# Varying a minibinder against a Clavibacter solute-binding protein

The binder covers a mostly helical surface on an extracellular solute-binding protein from Clavibacter. Near the target's C-terminus, acidic side chains lie beside leucines and a lysine, and a second patch mixes polar residues with a valine.

Target sequence: MKNRARRLTSSLAAVVAAGLALSGCGSAADGGSADPAVSPATGDTLIVYTNSNGDGRGDWVTAEAAKAGFDIQIVGLGGADLANRIVAEKNNPVGDVVFGLNNMYFENLKAEDAITAYTPAWSGEVDQASGDPEDGAYWPLVEQAIVTVHDAKQTSGGDVPEDVTDLYSSEYEGKYEVNTRLGEATPQLILAGLLAPYEDEDGDLGISDAGWKVVEDYFADGSPAVEGTDLYARLSRGEVSFGTLASSGIAARDAQYGTTTEVVPAKAGVPFVTEQIAEIAGTKKEERARAFIDWFGSADVQGAFAEEFSSYPVNRIAREKALPAVTELIESLDKQDVDYGFVREHIADWVEKTELEYLP

Starting binder, 79 residues: NEFFRYEVDGDDGDDLDDLDDEFVRDALEDADDWFDDNGDDGSDGYTPIYDDDNGRRYRVRRDIFNFDIVYLYLRVRRR

Backbone model:
């Protein structure tokens, strides 16, 4: 564990243990009634690790948490980097709560004893099968579909393929964006969706030659994403006609770029991701971490999050506040049938083979 | 192209029969030096991707779940 990266987030550490000791010193007046409405405004800063802080989400969670009396510091990292950081730090943990990611990353965290089971107050309001039904080590927040899209204002009719897999051909060369940052969760799910149908125990890393050909064509014929440039900036300019994103990102981008998003049909279904939340094992702030988890996954907060960020909450009560267009989209899509146990076993190696053979 | 994956620890290196042991050993030693030099600031368990003059492209990954295990990923250009 020599290669941990530490962020500056640890340096605010006036330990509020004293919140009671200092209050107790100021007071016999701290008189024991631990004010139950209190006092995350006066408590220790929670360090919250997430990959789901983009598009203003981190700032929103911070602001709403502060209104609820939680002082939090968001630490944003990519999917694999986030999981690796938490495991690398497990003997001297920095974070208190982790959310986002997907079931595969949370299974890795659980296997390394990097997260602690806690049953949240809202547990009866979610389908536990979307989280960790065996151990309750992580709990579901939102569901997203990973969809390939086009702007109907610019690309329509016969220019849109009848199936998303038809894009990976010379007919569509340069017309669709590919995200080459394979350390991130969404590009890995896309890669897994390309490869998983070609499971072959005699194949390279468990994948047939045909499967690797699909990946080769996908990256060879695609237009690489441009760092710092949103897919929809490129869609709206006509630089690409198609691209892939998580469903919650659509509404804000249509509004910002003046696009009309339509989804390319996927006969085999699309990848779904369920974002999760857990307590980081070894937190010194366990009571506050658990109170934050109870707050953030609550129906009111997840409902407000759904209104603000076009999410599809797993909390059934919060789902009543999901935008109708989001509900209609998510519920119209077929889930791709992916063996995620097989994917979890191989995805790190698939990423390396892809980067060495099929990316510059 | 051919792709190779070597897992190196107390388990044997069955895959080493396809490569010069000297190359694999040198690549792993260089990776160890890279990890030592790039401690907290330069590593999340991965080296850069290296290209050599012999059509080899490779990266080393350290298993953060078991520090004694490293993986060498190697693509060799086929003629």
């Amino acid at each position: 564990m020599k290669n941990r990266a530490r962020r500056l987030t640890s340096s605010l550490a006036a330990v509020v243990a004293a919140g009671l000791a200092l209050s107790g010193c100021g007071s016999a007046a701290d008189g024991g009634s631990a004010d139950p409405a209190v006092s995350p405004a006066t408590g220790d800063t929670l360090i919250v690790y997430t990959n789901s802080n983009g598009d203003g989400r981190g700032d929103w969670v911070t602001a709403e948490a502060a209104k609820a009396g939680f002082d939090i510091q968001i630490v944003g990292l990519g999917g694999a980097d986030l999981a690796n950081r938490i495991v690398a730090e497990k003997n001297n943990p920095v974070g208190d709560v982790v959310f986002g990611l997907n079931n595969m990353y949370f299974e890795n965290l659980k296997a390394e004893d990097a997260i602690t089971a806690y049953t949240p107050a809202w547990s009866g309001e979610v389908d536990q099968a979307s989280g960790d039904p065996e151990d309750g080590a992580y709990w579901p927040l939102v569901e997203q579909a990973i969809v390939t899209v086009h702007d109907a204002k610019q690309t329509s009719g016969g220019d849109v393929p009848e199936d998303v897999t038809d894009l990976y051909s010379s007919e569509y060369e340069g017309k669709y964006e590919v995200n080459t940052r394979l350390g991130e969760a969404t590009p890995q799910l896309i890669l897994a969706g390309l490869l998983a149908p070609y499971e072959d125990e005699d194949g390279d890393l468990g994948i047939s030659d045909a499967g690797w050909k699909v990946v080769e064509d996908y990256f060879a014929d695609g237009s690489p994403a441009v760092e710092g440039t949103d897919l929809y900036a490129r869609l709206s300019r006509g630089e690409v006609s198609f691209g892939t994103l998580a469903s919650s990102g659509i509404a804000a981008r249509d509004a910002q770029y003046g696009t009309t998003t339509e989804v390319v049909p996927a006969k085999a279904g699309v990848p779904f991701v369920t974002e999760q939340i857990a307590e980081i094992a070894g937190t010194k702030k366990e009571e506050r971490a658990r109170a934050f988890i109870d707050w953030f996954g609550s129906a009111d907060v997840q409902g407000a999050f759904a209104e603000e960020f076009s999410s599809y909450p797993v909390n059934r009560i919060a789902r009543e506040k999901a935008l109708p267009a989001v509900t209609e989209l998510i519920e119209s899509l077929d889930k791709q049938d992916v063996d995620y146990g097989f994917v979890r076993e191989h995805i790190a190696d698939w990423v390396e083979k892809t980067e060495l053979e099929y990316l510059p | 192209n051919e792709f190779f994956r070597y897992e190196v620890d107390g388990d044997d290196g069955d895959d080493l029969d396809d490569l010069d042991d000297e190359f694999v050993r040198d690549a792993l030693e260089d990776a160890d030096d890279w990890f030592d030099d790039n401690g907290d600031d330069g590593s999340d368990g991965y080296t850069p991707i290296y290209d050599d003059d012999n059509g080899r492209r490779y990266r080393v990954r350290r298993d953060i779940f078991n520090f004694d295990i490293v993986y060498l990923y190697l693509r060799v250009r086929r003629r």

All structures and effects on binding here come from computation rather than experiment. Each step makes two changes to the template, the best binder so far, and is compared with it.

## Step 1: phenylalanine 3 to histidine, tyrosine 46 to valine

Problem: Phe3, on the binder's first strand, rests against target Leu205, Lys353 and Glu357. Tyr46, in a binder loop, lies against target Glu352. What do these replacements do?

Solution: Predicted affinity falls sharply, and no reliable bound arrangement emerges. Histidine may be too polar for its site and valine too short, but their effects cannot be separated.

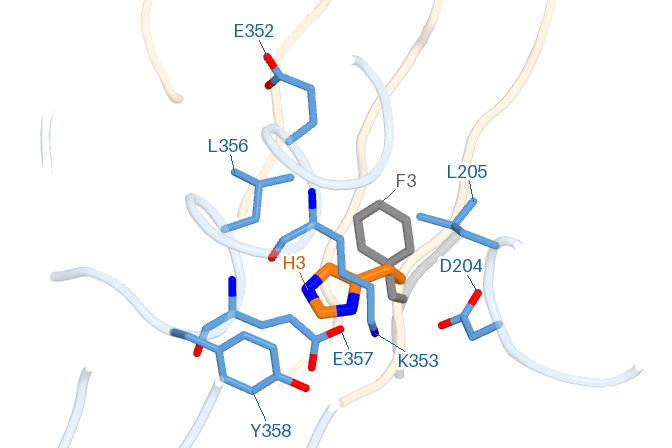
Phenylalanine 3 to histidine, with the old side chain gray, the new one orange, and target residues including Leu205, Lys353 and Glu357 blue. Here and below, any dashes link polar atoms that lie close in one sampled model; the text goes by what most predictions agree on, which may be fewer bonds.

## Step 2: phenylalanine 3 to isoleucine, phenylalanine 65 to tyrosine

Problem: Binder Phe3 gives up its ring beside target Leu205, while loop residue Phe65, which touches target Val87 and Glu112, gains a hydroxyl. How does the pair fare?

Solution: This is a much poorer predicted binder, with no dependable placement. Branched isoleucine may fit badly where a flat ring lay, though the tyrosine could also contribute.

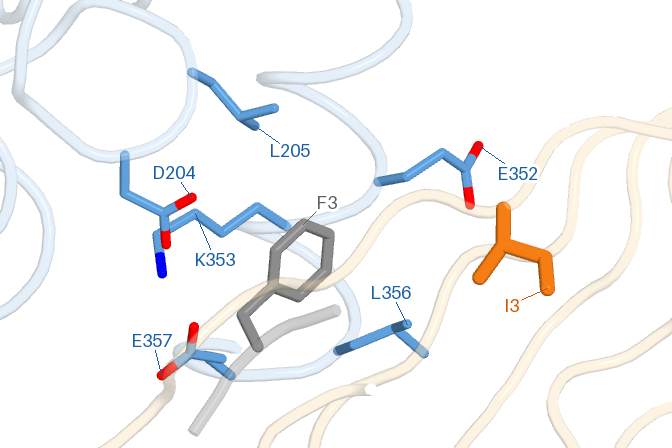
Phenylalanine 3 to isoleucine near target Leu205, Lys353 and Glu357.

## Step 3: phenylalanine 3 to leucine, tyrosine 73 to histidine

Problem: Binder Tyr73, on the fourth strand, hydrogen-bonds to target Asp349 and lies against it and Glu352. What if it changes along with Phe3?

Solution: The pair is predicted to be very harmful, leaving the new contacts uncertain. Leucine lacks a flat face, and the shorter histidine may not reach target Asp349.

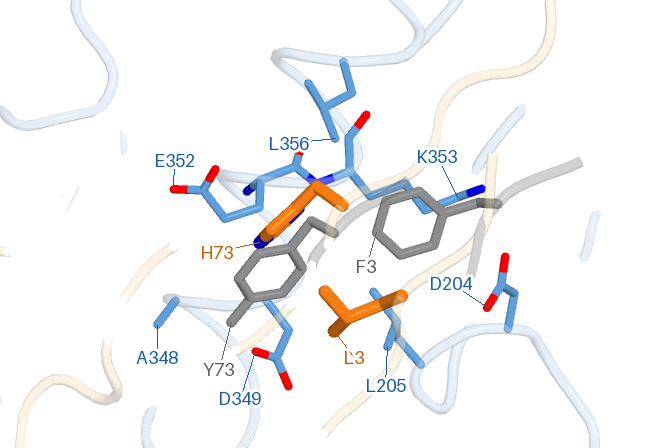
Phenylalanine 3 to leucine and tyrosine 73 to histidine, with target Leu205, Asp349 and Glu352.

## Step 4: phenylalanine 3 to methionine, arginine 57 to alanine

Problem: On the binder's third strand, Arg57 leans on target Leu356 and hydrogen-bonds to the backbone of target Leu359 and Pro360. What follows from shortening it and making position 3 flexible?

Solution: Predicted binding is greatly reduced, with no trustworthy model of the complex. Alanine cannot make those side-chain hydrogen bonds, but losing the Phe3 ring might suffice as an explanation.

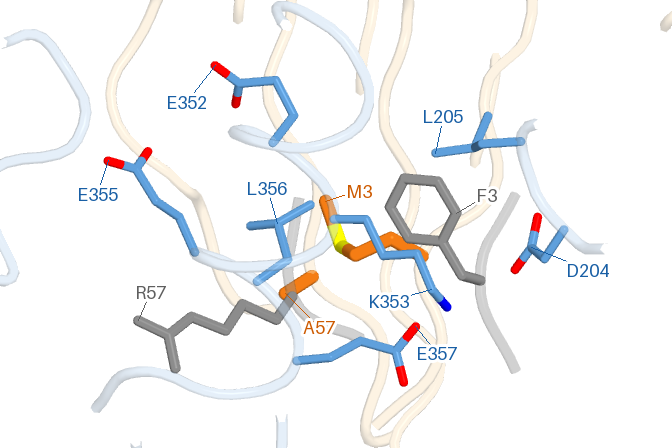
Phenylalanine 3 to methionine and arginine 57 to alanine, with target Leu205, Lys353 and Leu356.

## Step 5: phenylalanine 3 to isoleucine, arginine 59 to leucine

Problem: Binder Arg59, also on the third strand, forms salt bridges with target Glu352 and Glu355. How do aliphatic side chains serve here and in place of Phe3?

Solution: They are predicted to be strongly deleterious, and the binder cannot be placed reliably. Removing a positive charge beside two glutamates plausibly adds to any cost at position 3.

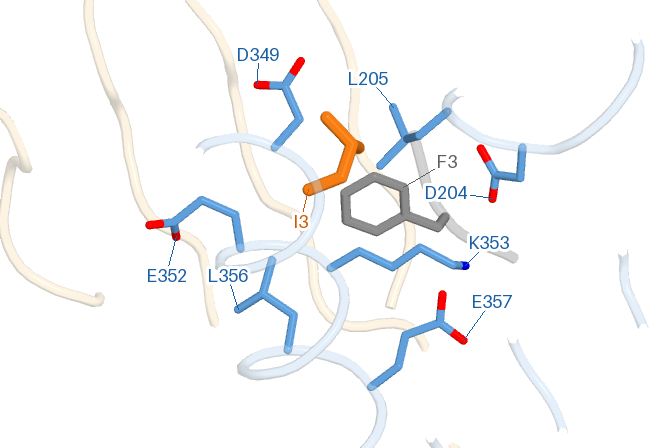
Phenylalanine 3 to isoleucine, with target Leu205, Glu352 and Lys353.

## Step 6: glycine 13 to proline, aspartate 32 to isoleucine

Problem: Gly13 and Asp32 sit in the binder's first and second helices, neither in lasting contact with the target. Does changing them matter?

Solution: Predicted affinity rises, and this variant replaces the starting design as the template. The binder sits differently, with Ile32 just grazing target Leu8 and Pro13 making no stable contact. These contacts do not explain the gain, which may come from the binder's own fold.

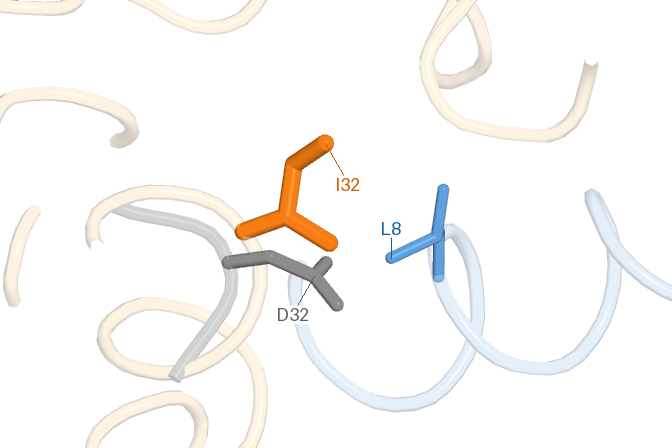
Aspartate 32 to isoleucine beside target Leu8.

## Step 7: aspartate 41 to valine, glycine 42 to arginine

Problem: These neighbours in a binder loop have no consistent partner on the target. What happens when both are replaced?

Solution: The result is a far poorer predicted binder with no settled placement. Contacts offer no explanation; perhaps the loop's shape depends on glycine's flexibility or on the aspartate.

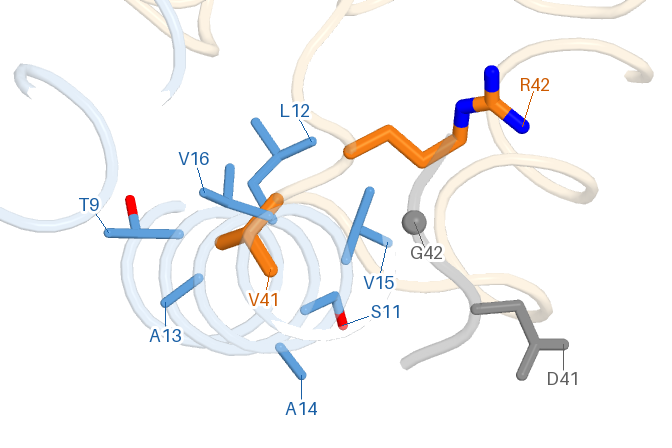
Aspartate 41 to valine and glycine 42 to arginine, near target Thr9, Leu12 and Val16.

## Step 8: phenylalanine 3 to isoleucine, glycine 45 to phenylalanine

Problem: Binder Phe3 still meets target Leu205, Lys353 and Glu357, while loop residue Gly45 brushes target Leu12. What comes of removing one ring and adding another?

Solution: Predicted affinity drops steeply, and the bound arrangement is uncertain. The new ring apparently cannot make up for the old one and may itself strain the loop.

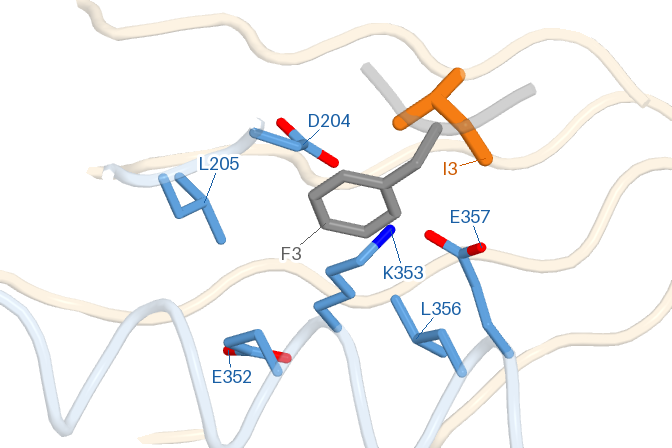
Phenylalanine 3 to isoleucine among target Leu205, Lys353 and Glu357.

## Step 9: phenylalanine 3 to glutamate, serine 43 to asparagine

Problem: Binder Ser43 is a loop residue without a regular target contact. What if it changes while an acid takes Phe3's place beside target Lys353 and Glu357?

Solution: The changes are predicted to be highly harmful, and no credible complex results. Glutamate could in principle pair with the lysine, but it sacrifices nonpolar packing and may be repelled by nearby acids.

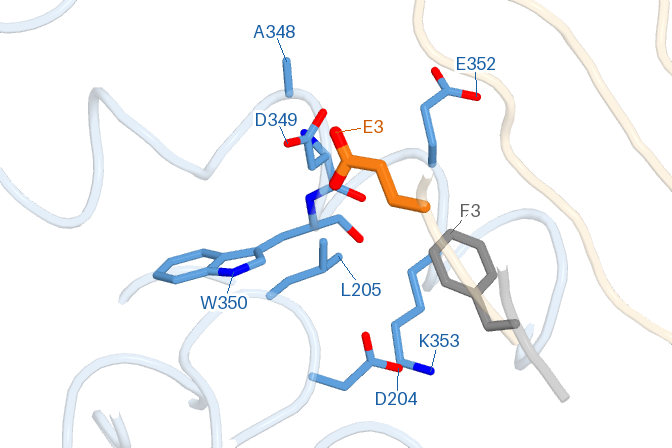
Phenylalanine 3 to glutamate, with target Asp204, Leu205 and Lys353.

## Step 10: glycine 10 to leucine, phenylalanine 67 to arginine

Problem: In the binder's loops, Gly10 has no lasting target contact and Phe67 rests on target Thr9. How does this pair compare with the template?

Solution: Predicted binding is improved, and both changes are carried forward. The binder shifts, and neither new residue keeps in touch with the target, so contacts leave the gain unexplained. Extra positive charge may suit this acidic target.

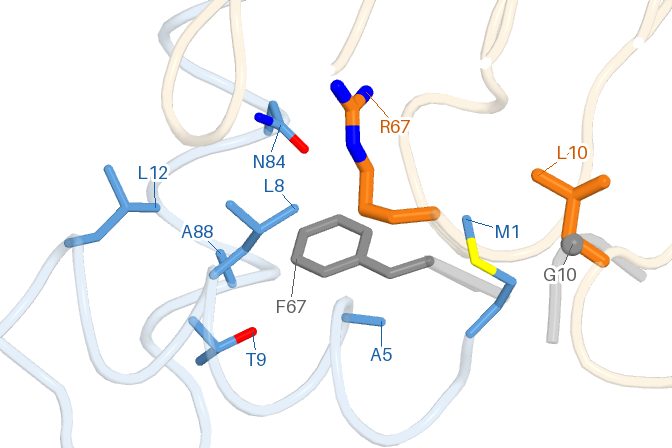
Glycine 10 to leucine and phenylalanine 67 to arginine, with target Leu8, Thr9 and Asn84.

## Step 11: tyrosine 46 to arginine, isoleucine 64 to proline

Problem: Binder loop residues Tyr46 and Ile64 lie against target Glu352 and Asn84, respectively. What do a positive charge and a more rigid backbone do there?

Solution: The pair is predicted to be beneficial and joins the template. In a different bound arrangement, Arg46 forms salt bridges with target Glu352 and Glu355, while Pro64 keeps the contact with target Asn84. Charge pairing is a likely reason, although proline may also help by stiffening its loop.

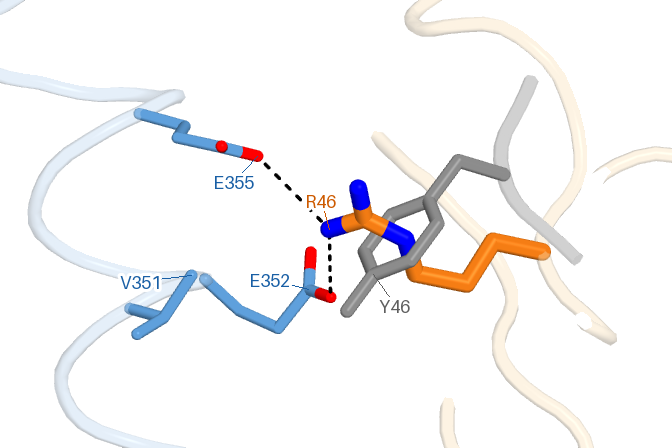
Tyrosine 46 to arginine, with target Val351, Glu352 and Glu355.

## Step 12: isoleucine 49 to leucine, phenylalanine 65 to tyrosine

Problem: Binder loop residue Ile49 touches target Leu356, and Phe65 now meets target Val87, Asn108 and Glu112. What do two conservative changes bring?

Solution: Predicted binding is essentially unchanged, so the template stays. Both residues keep their partners, and Tyr65 adds a hydrogen bond to target Asn108. As the binder shifts, its Arg57 bonds to the backbone of target Leu356 and its Arg61 settles against target Glu352. The new hydrogen bonds may merely replace bonds to water.

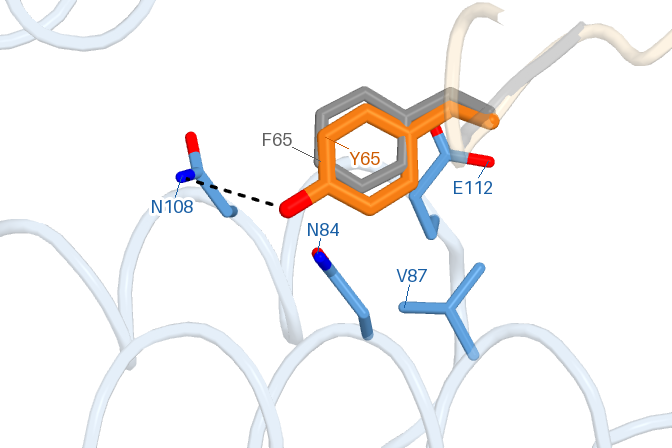
Phenylalanine 65 to tyrosine, with target Val87, Asn108 and Glu112.

## Step 13: arginine 57 to serine, arginine 75 to lysine

Problem: Binder Arg57 contacts target Leu356 and the backbone of Leu359 and Pro360. Arg75, on the binder's fourth strand, lies along target Glu357. How do shorter side chains fare?

Solution: The pair is predicted to be roughly neutral and is not kept. With the binder seated differently, Ser57 lacks the backbone hydrogen bonds and only skims target Leu356, while Lys75 touches target Leu356 and Glu357. Either those bonds contribute little or the new packing compensates.

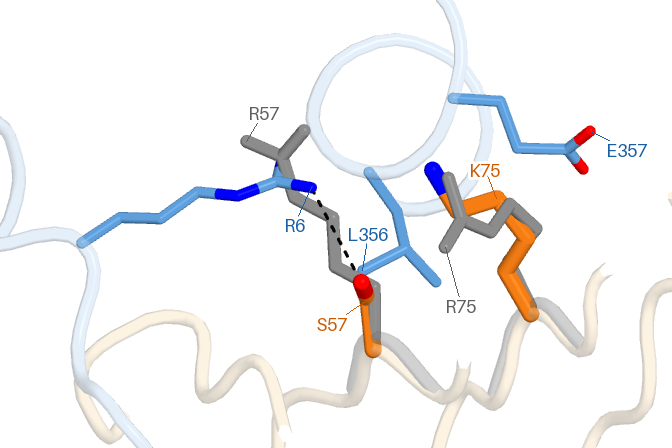
Arginine 57 to serine and arginine 75 to lysine, near target Leu356 and Glu357.

## Step 14: asparagine 54 to aspartate, phenylalanine 65 to tyrosine

Problem: Binder Asn54 is in a loop with no stable target contact, while Phe65 covers target Val87, Asn108 and Glu112. What does tyrosine do in this pairing?

Solution: The changes are predicted to be about harmless, and the template is retained. The binder shifts, Asp54 remains unengaged, and Tyr65 touches target Val87 and Glu112 but not Asn108. Tyrosine again seems tolerated, pointing to position 3 as the likelier trouble in step 2.

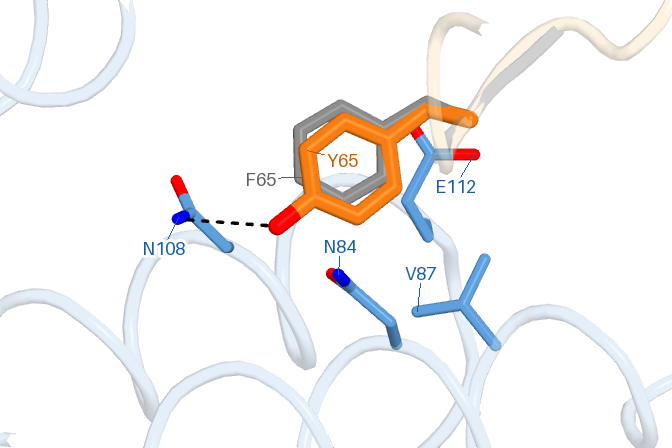
Phenylalanine 65 to tyrosine beside target Asn84, Val87 and Glu112.

## Step 15: isoleucine 49 to methionine, arginine 57 to proline

Problem: Both binder residues lie against target Leu356, and Arg57 also bonds to the target's terminal backbone. What is the effect of replacing them together?

Solution: Predicted binding is severely reduced, with no reliable placement. Since serine seems tolerated at position 57, lost hydrogen bonds are probably not the whole cause. Proline may disrupt the strand, and methionine may fit less well.

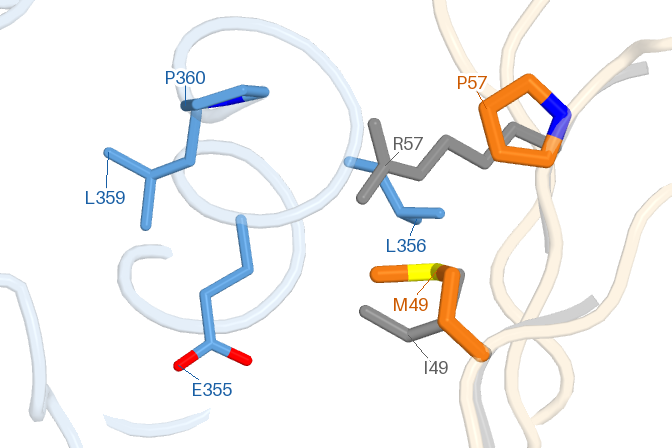
Isoleucine 49 to methionine and arginine 57 to proline, with target Leu356, Leu359 and Pro360.

## Step 16: phenylalanine 3 to glutamine, phenylalanine 65 to lysine

Problem: Binder Phe3 sits by target Leu205, and Phe65 by target Val87 and Glu112. What if both rings give way to polar side chains?

Solution: Predicted affinity falls a long way, and the new contacts cannot be assigned. Any attraction between lysine and target Glu112 is probably outweighed by lost packing at one or both sites.

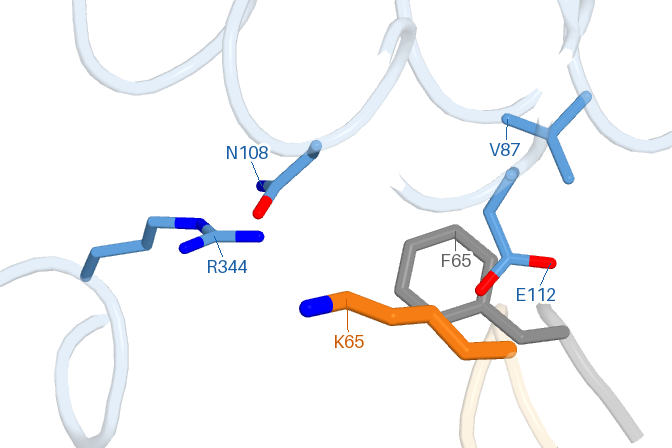
Phenylalanine 65 to lysine, with target Val87, Glu112 and Arg344.

## Step 17: phenylalanine 3 to tyrosine, tyrosine 58 to leucine

Problem: Binder Phe3 gains a hydroxyl amid target Leu205, Lys353 and Glu357. Tyr58, on the binder's third strand, makes only glancing contact with target Leu356. How does this variant fare?

Solution: It is a much poorer predicted binder, although both new residues keep their predecessors' contacts. The binder shifts: Arg57 trades packing against target Leu356 for a hydrogen bond to its backbone, Arg75 reaches that leucine, and Phe65 loses target Asn108. These differences do not clearly explain the loss. The hydroxyl may be costly to bury, or Tyr58 may support the binder's fold.

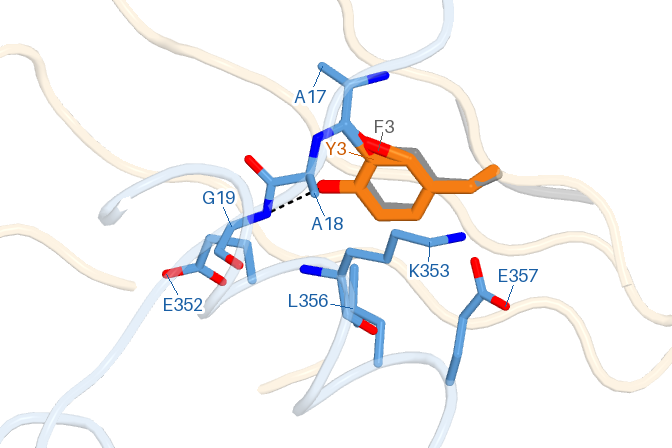
Phenylalanine 3 to tyrosine, with target Lys353, Leu356 and Glu357.

## The resulting design

The best design is the template from step 11, a far better predicted binder than the start. It carries Pro13 and Ile32 from step 6, Leu10 and Arg67 from step 10, and Arg46 and Pro64 from step 11.

Final sequence: NEFFRYEVDLDDPDDLDDLDDEFVRDALEDAIDWFDDNGDDGSDGRTPIYDDDNGRRYRVRRDPFNRDIVYLYLRVRRR

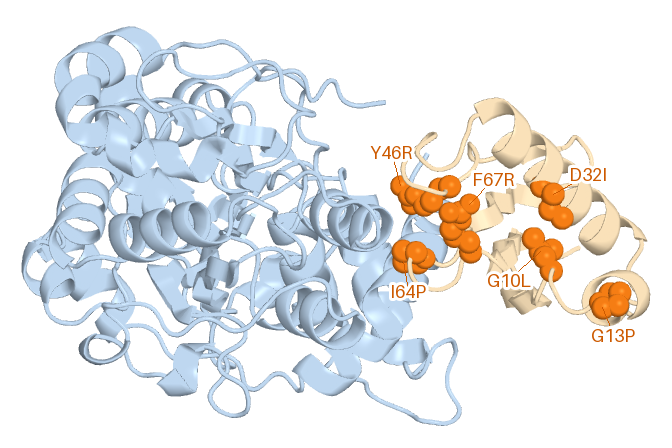
The final complex, with the target pale blue, the binder pale orange, and side chains that differ from the start as orange spheres.

## What this target wants

The predictions favor positive charge facing the target's acidic helix. Binder Arg46 and Arg59 pair with target Glu352 and Glu355, while binder Arg5 and Arg61 pair with target Asp349, which also hydrogen-bonds to binder Tyr73.

Around these charges, they favor nonpolar packing: binder Phe3 against target Leu205, Lys353 and Glu357, isoleucine or leucine at position 49 against target Leu356, and phenylalanine or tyrosine at position 65 against target Val87 and Glu112. Binder Pro64 covers target Asn84, and the arginines at positions 57 and 75 can jointly give way to serine and lysine.

The predictions argue most consistently against replacing binder Phe3: every variant lacking it fares far worse, although it is never changed alone. More tentatively, they discourage proline at strand position 57, lysine at position 65, the loss of binder Tyr58, Arg59 or Tyr73, and disturbing the loop at positions 41 and 42, even though those two residues make no lasting contact with the target.